This site asks a binder to handle two kinds of chemistry at once. It mixes acidic side chains, which are costly to bury without a partner, with tryptophans and glycine-rich loops that offer nonpolar surface and exposed backbone. The target is a DUF469 family protein from Microvirga, possibly a single domain of it, and the binder is a 112-residue nanobody. Every structure and every change in binding described here comes from calculation, not experiment.

Target sequence: MNNEPCDRRSGKPLSEYVKIVADELPIDAVGLWQIVPQGRLGFGFEGEALTDFVRRCIAELLSRGAVPVVGGGESEHEWIVQRQYGSTPEEIIDNVVREWLANGARDEDPGGLWFALREYVWMPPG

Starting nanobody: EVQLVESGGGLVQAGGSLRLSCVASGITLSNFILAWYRQPPGNERDWVATILRRSTYYADSVKGRFTVSRDNAKNTLYLQMNSLEPEDTATYYCWDLKHNIWGQGTLVTVSS

Here is the predicted structure of the unmutated complex.
Amino acid sequence: MNNEPCDRRSGKPLSEYVKIVADELPIDAVGLWQIVPQGRLGFGFEGEALTDFVRRCIAELLSRGAVPVVGGGESEHEWIVQRQYGSTPEEIIDNVVREWLANGARDEDPGGLWFALREYVWMPPG
Amino acid sequence: EVQLVESGGGLVQAGGSLRLSCVASGITLSNFILAWYRQPPGNERDWVATILRRSTYYADSVKGRFTVSRDNAKNTLYLQMNSLEPEDTATYYCWDLKHNIWGQGTLVTVSS
Repeated sequence: MNNEPCDRRSGKPLSEYVKIVADELPIDAVGLWQIVPQGRLGFGFEGEALTDFVRRCIAELLSRGAVPVVGGGESEHEWIVQRQYGSTPEEIIDNVVREWLANGARDEDPGGLWFALREYVWMPPG
Repeated sequence: EVQLVESGGGLVQAGGSLRLSCVASGITLSNFILAWYRQPPGNERDWVATILRRSTYYADSVKGRFTVSRDNAKNTLYLQMNSLEPEDTATYYCWDLKHNIWGQGTLVTVSS
């Protein structure tokens, strides 16, 4: 028997969702405002379970080659890389989650942090 | 100069409908992430809806009642609002994420 959490509406297992969270990256970036409510409202996670869900989704996005970004690019690129979170996946995950928790573990909105493939990102030196 | 101008707001009875427009000048809207936000009187600005290249997303409070769309030929973003409730009373703003540009807003008042 599978005791894995499932989405309350669709029934999709957690492991299946995490595998596909990054599938949108070739078309659109993926933002925290999509991830956090999926954990809280879709799967019903709270507290550390919600935090673990968010970490797993970010880890998957990074493993697929995405980087943390915000909007506001001044060129043909939609996104501006956010280097303040560190250079390794672990540093990025830890710092993004720390910031999110420090801001009250909010559901976020589209004006916050996203993850995008490097081909869509303005990557200034330094 | 780049501008976003909202229109279509007004006074409407509960249960009614309105369609808001956001027209861009000085930029082309077709390739950008676009969103509607609203600011109820005396409150902070709240997210309402977002349109991506392939997908649309809605705040829970408006899901099923509001539809976001765009017409690239007219360089215009739309928000169709049906089944309006007094809680929908707010100034509605469109937002272009890439340029970080907000419109001036259009007031929607829903009377009971």

Residues are numbered sequentially along each chain, not by an antibody scheme. The starting design is the first baseline, and each variant is compared with the baseline current at the time.

The first variant combines I33L in CDR1 with L97N and K98I in CDR3, and is predicted to be strongly deleterious. In the baseline, binder I33 and L97 both rest on target W79 and W114. L97 also touches target G71, while K98 lies against E78 and hydrogen bonds to the backbone of G72 and S75. The variant has no reliable pose. Making one nonpolar position polar and stripping a charge from its neighbor may both hurt, but the edits cannot be separated.

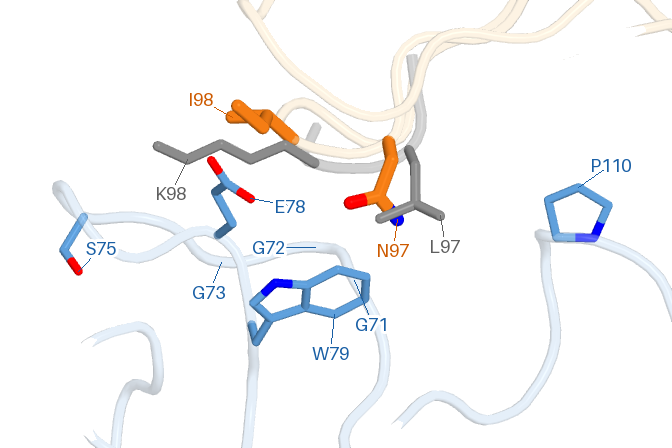
K98I and L97N overlaid on the baseline pose near target G72, E78 and W79, with old side chains gray, new ones orange and target residues blue. The close-ups each come from a single predicted structure, whose polar contacts are dashed; the text goes by what most predictions agree on, which may be fewer bonds.

K98R alone is predicted to be neutral. The lysine's hydrogen bonds and its contact with target E78 give way to an arginine that only grazes the loop from G72 to S75. The contacts do not explain why this costs so little, though keeping a positive charge near an acidic loop may help. Lysine stays.

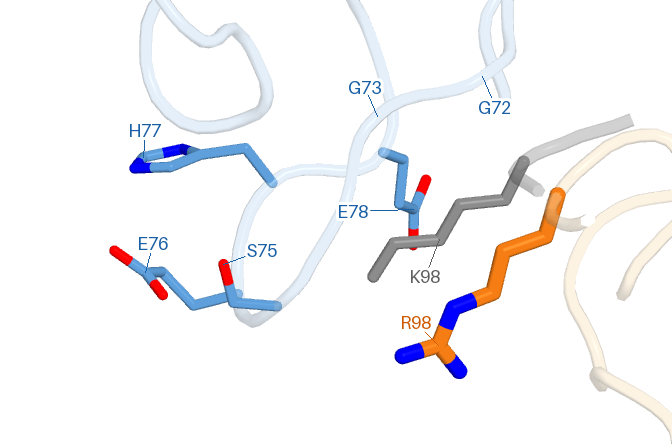
K98R beside target G72, G73, S75 and E78.

The calculation strongly disfavors R53G in CDR2. The binder's arginine forms salt bridges with target D28 and E78 and hydrogen bonds to the backbone of I27. Glycine can supply neither the charge nor the reach, and no dependable pose remains. This single edit suggests that R53 is an anchor, tying together acids from separate loops.

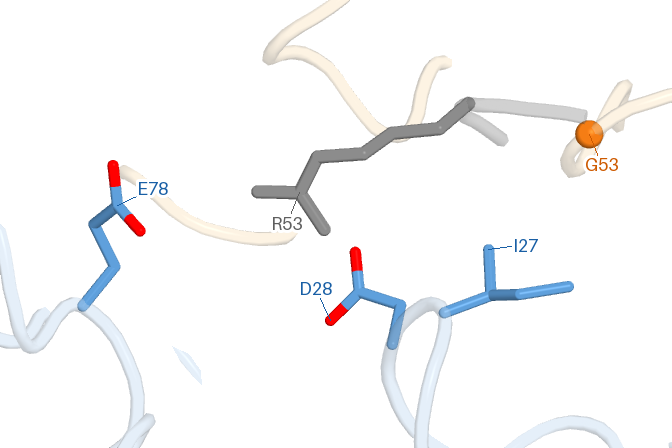
R53G with target I27, D28 and E78.

Together, T50K, S55D and L97R are predicted to be highly deleterious. Binder T50 sits against target W33, S55 just reaches E24, and L97 covers W79 and W114. The edits put long cations at nonpolar contacts and an acid near another acid. Any of these could account for the failure to settle into a pose.

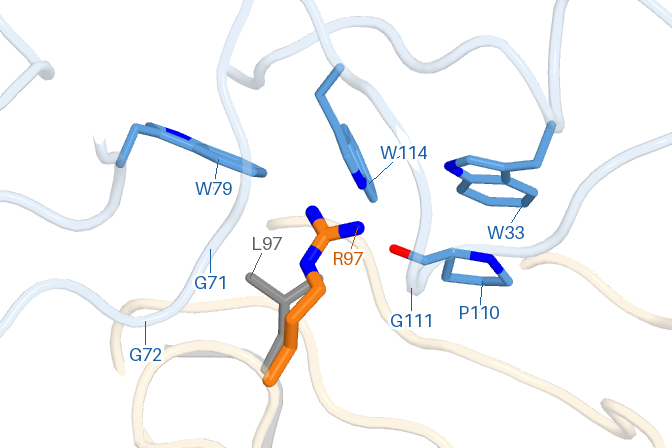
L97R overlaid on the baseline pose among target G71, W79, P110 and W114.

W95F in CDR3 is probably deleterious, though the prediction is not clear-cut. The binder's tryptophan spans target P110 and G111, whereas phenylalanine reaches only G111. Elsewhere, binder F32 gains contact with target E78 and W79, but R53 stops packing against D28 and Y57 loses Q34. The smaller ring seems to let the binder shift, so tryptophan is kept.

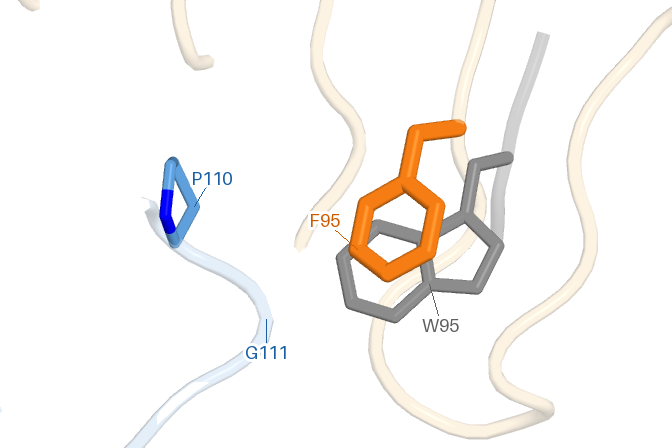
W95F against target P110 and G111.

A variant carrying R53N, R54H and W95T is heavily disfavored by the calculation, and its placement is uncertain. It gives up the charge of binder R53, the arginine that pairs with target E24 from position 54, and the ring over P110 and G111. The earlier result at position 53 makes that edit a suspect, without clearing the others.

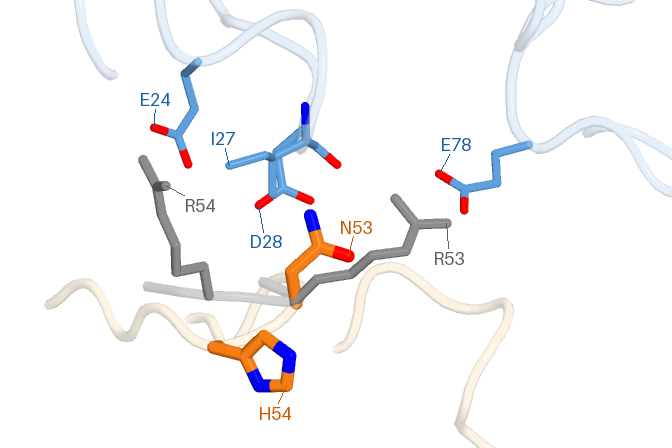
R53N and R54H overlaid on the baseline pose near target E24, I27, D28 and E78.

For W95E, the predicted effect is strongly deleterious. A carboxylate replaces the binder's broad ring on target P110 and G111, close to the acidic D109, and no credible pose is found. Taken with the milder phenylalanine result, this suggests that the position needs a large nonpolar face.

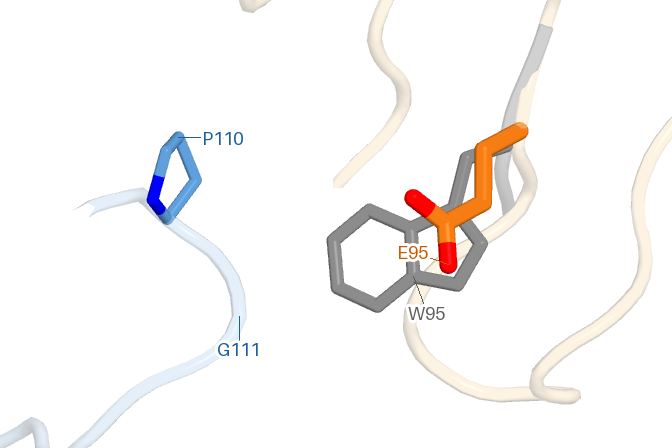
W95E beside target P110 and G111.

F32Y in CDR1 is predicted to be beneficial. The binder's phenylalanine has no steady contact with the target, while tyrosine packs against E78. The backbone of binder R54 also gains a hydrogen bond to target D28. A ring with a polar tip plausibly suits this acidic edge better, although no hydrogen bond from the hydroxyl is seen. This variant becomes the baseline.

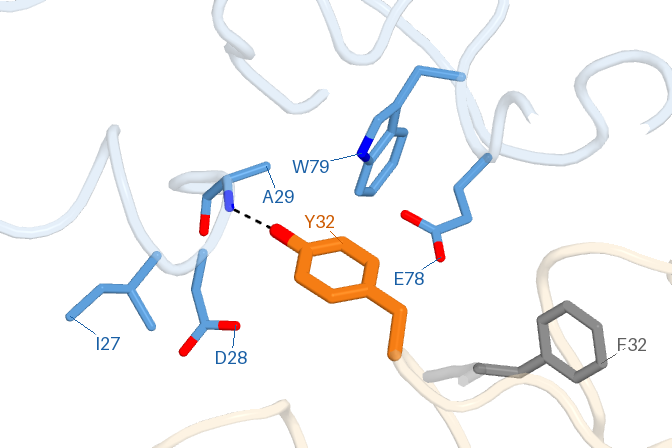
F32Y near target D28, E78 and W79.

The calculation weighs heavily against I33W. The binder's isoleucine fits against target W79 and W114, and with tryptophan in its place the complex has no well-defined pose. The likely reason is size: the space beside the target's rings appears too tight for another one.

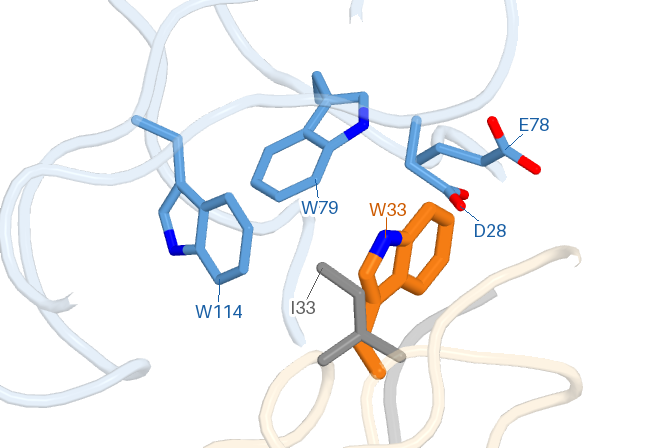
Binder edit I33W next to target W79 and W114.

Y57L in CDR2 is predicted to be severely deleterious. The binder's tyrosine lies on target W33 and Q34 and hydrogen bonds to Q34. Leucine is still hydrophobic but has neither a flat ring nor a hydroxyl, and the pose becomes unreliable. Hydrophobicity alone seems insufficient here.

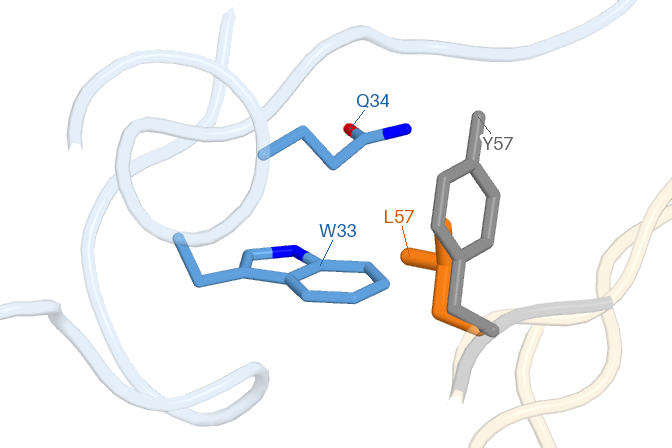
Y57L overlaid on the baseline pose at target W33 and Q34.

The combination of L52G, S55A and L97N is strongly disfavored. A pose survives, which shows where contacts are lost. Binder L52 covers target D28 and W114, but glycine only brushes D28, and alanine at 55 loses the serine's faint contact. N97 keeps W79 and hydrogen bonds to E78, yet lets go of G71 and W114. Target W114 is thus left by both leucines. Binder R53 also loses its salt bridge to E78, R54 its backbone bond to D28, and Y57 its packing on Q34. The new hydrogen bond evidently does not make up for these losses.

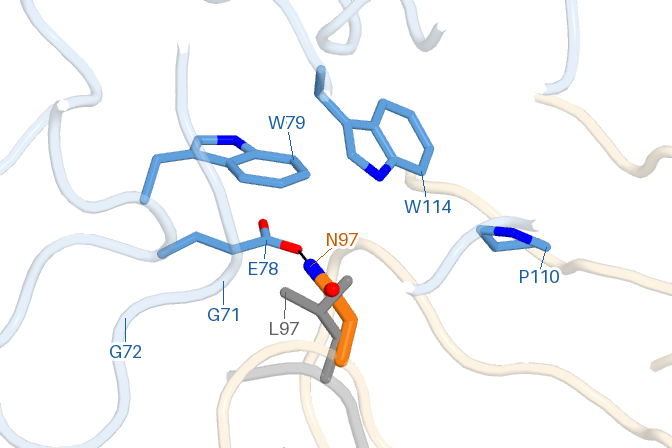
L97N among target G71, E78, W79 and W114.

N31P in CDR1 is favored by the calculation and is carried forward. The asparagine has no steady target contact and the proline only skims E78, so direct contact explains little. The main differences are in CDR3, where binder K98 gains packing on target G72 and hydrogen bonds to the backbone of G73, while L97 leaves G71. Proline may stiffen CDR1 in a shape that helps the other loops seat.

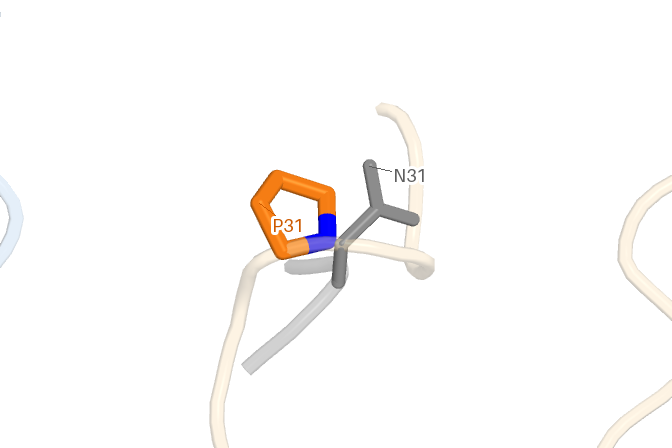
N31P, with no target residue close enough to be drawn.

S30Y, I33V and S55K together are predicted to be beneficial. Binder position 30 makes no steady contact before or after, and valine keeps the isoleucine's contacts with target W79 and W114. Lysine at 55 packs against target E24, which serine hardly reached. Binder R53 adds packing on I27, and K98 loses it on G72. Extra positive charge near E24 is a reasonable explanation, but no edit is isolated. All three enter the baseline.

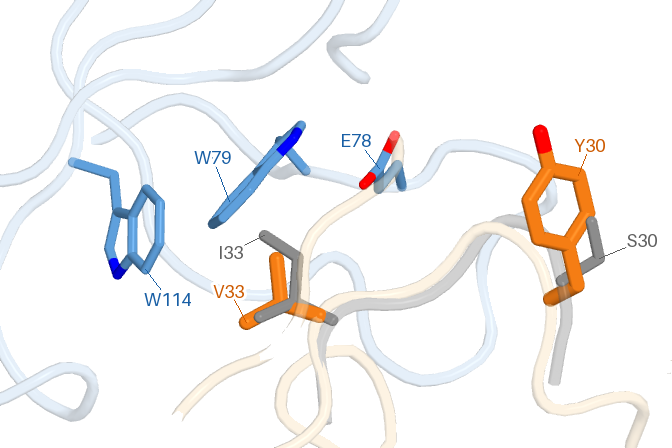
I33V and S30Y with target E78, W79 and W114.

With V33W, L52I and L97N, the prediction is strongly deleterious and no pose can be trusted. Each edit changes a binder residue touching target W114. Tryptophan at binder position 33 was already disfavored alone and may be enough to explain this, so little can be concluded about isoleucine at 52.

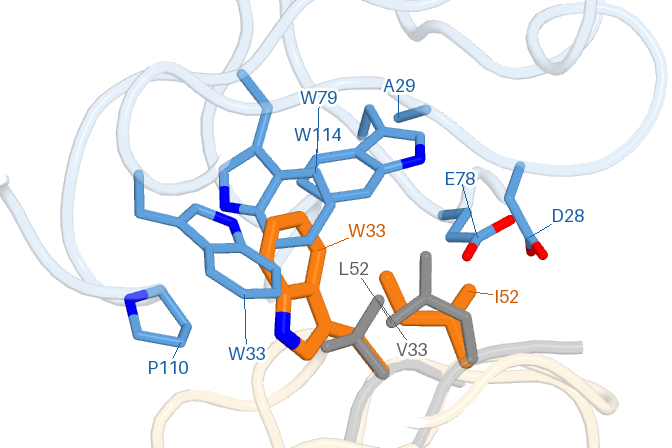
V33W and L52I overlaid on the baseline pose near target D28, W79 and W114.

Y57F is predicted to be deleterious. The binder's ring still packs on target W33 and Q34, but the hydrogen bond to Q34 goes with the hydroxyl. The penalty is smaller than the one leucine brought to an earlier baseline, which suggests that ring and hydroxyl each contribute. Tyrosine stays.

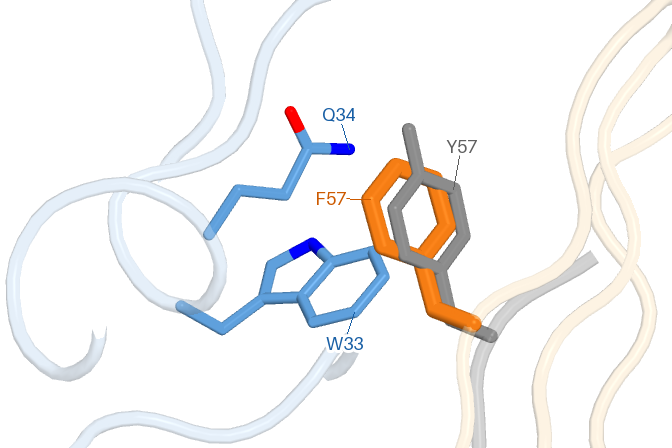
Y57F against target W33 and Q34.

The calculation sharply disfavors Y32D, R53E and K98R in combination, and leaves the binder's placement unresolved. Binder Y32, R53 and K98 all meet target E78, and R53 also pairs with D28. Since K98R was neutral earlier, repulsion between the new carboxylates and the target's acids is the likelier cause.

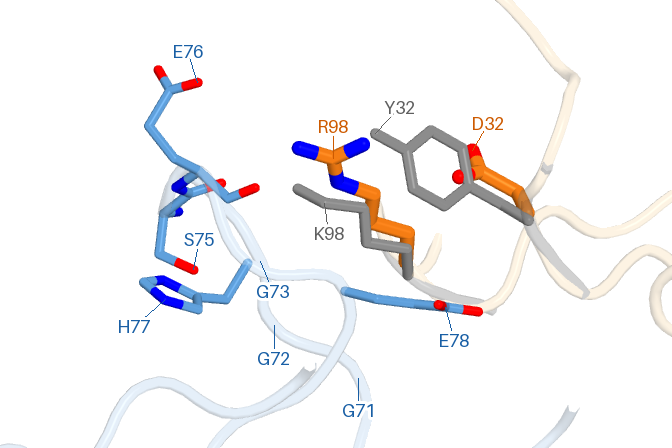
K98R and Y32D overlaid on the baseline pose near target G73, S75 and E78.

L52P, R53K and L97F are jointly predicted to be very deleterious, with no reliable pose. Proline could distort CDR2 where leucine meets target D28 and W114. Lysine keeps the charge at binder position 53 but lacks arginine's broad hydrogen-bonding head, and phenylalanine at 97 may crowd target W79 and W114. Which of these matters most is unresolved.

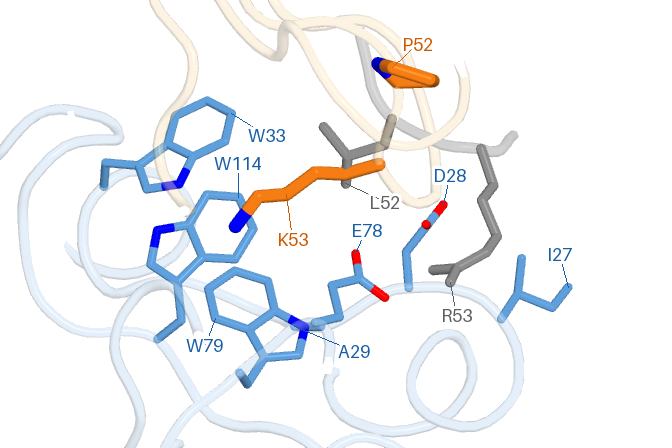
R53K and L52P overlaid on the baseline pose near target I27, D28, E78 and W114.

A variant with Y32K, L52F and Y57R is strongly disfavored and yields no convincing complex. It removes the binder's rings from target E78 and from W33 and Q34, and adds bulk beside W114. Both single replacements of Y57 were disfavored, so that edit may well contribute. Added positive charge does not appear to be enough in itself, even on an acidic surface.

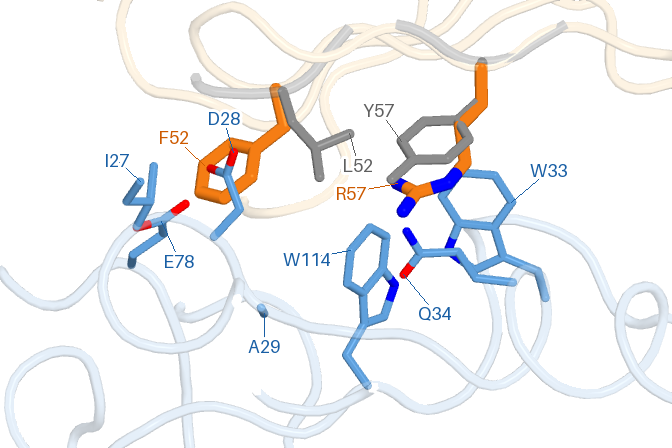
L52F and Y57R overlaid on the baseline pose near target D28, W33, Q34 and W114.

V33L, L52N and K98H are predicted to be strongly deleterious as a set. They enlarge the binder residue facing target W79 and W114, put a polar amide beside W114, and shorten the side chain that reaches the G73 to S75 loop. With no firm pose, the loss cannot be assigned to any one of them.

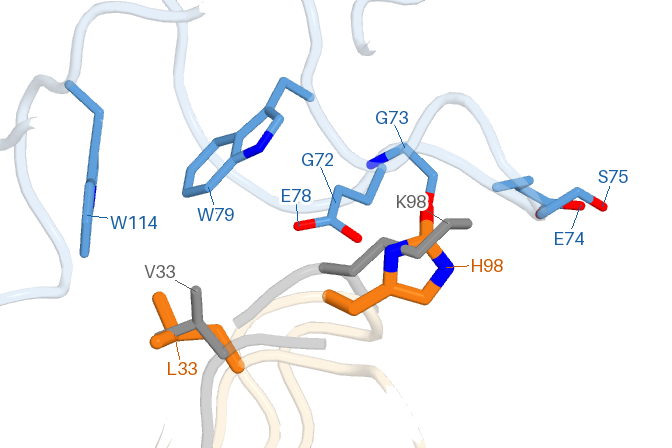
K98H and V33L near target G73, S75, E78, W79 and W114.

The best design overall carries S30Y, N31P, F32Y, I33V and S55K. It is predicted to bind far better than the starting nanobody, and its modelled interface is confident.

Final nanobody: EVQLVESGGGLVQAGGSLRLSCVASGITLYPYVLAWYRQPPGNERDWVATILRRKTYYADSVKGRFTVSRDNAKNTLYLQMNSLEPEDTATYYCWDLKHNIWGQGTLVTVSS

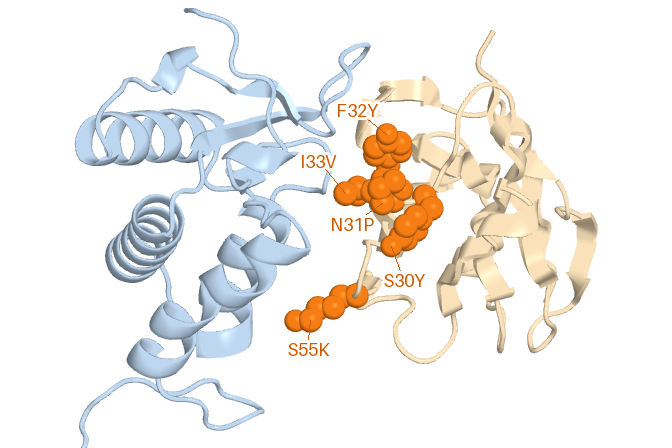
The final complex, with the target pale blue, the binder pale orange and side chains that differ from the start shown as orange spheres.

The predictions favor a binder that meets this target's acids with basic side chains and its tryptophans with closely fitted nonpolar ones. Arginine at binder position 53 bridges target D28 and E78, supported by R54 and K55 at E24. Lysine at 98 reaches the backbone of the G73 to S75 loop, although arginine is tolerated. Target W79 and W114 take a compact valine or isoleucine at 33 and leucine at 97, with L52 also covering W114. Both leucines were changed only alongside other edits, so their individual importance is less certain.

The calculation prefers tyrosine at binder position 57, with its ring on target W33 and its hydroxyl at Q34, and tryptophan at 95 over P110 and G111. Framework Y37 on target D109 and W47 on W33 and P110 complete the interface but are untested. The gains come from the margins, including tyrosine at 32 beside E78 and proline at 31. The predictions argue against tryptophan at binder position 33, removing the side chain at 53, shrinking the aromatics at 57 and 95, and placing carboxylates against this acidic face.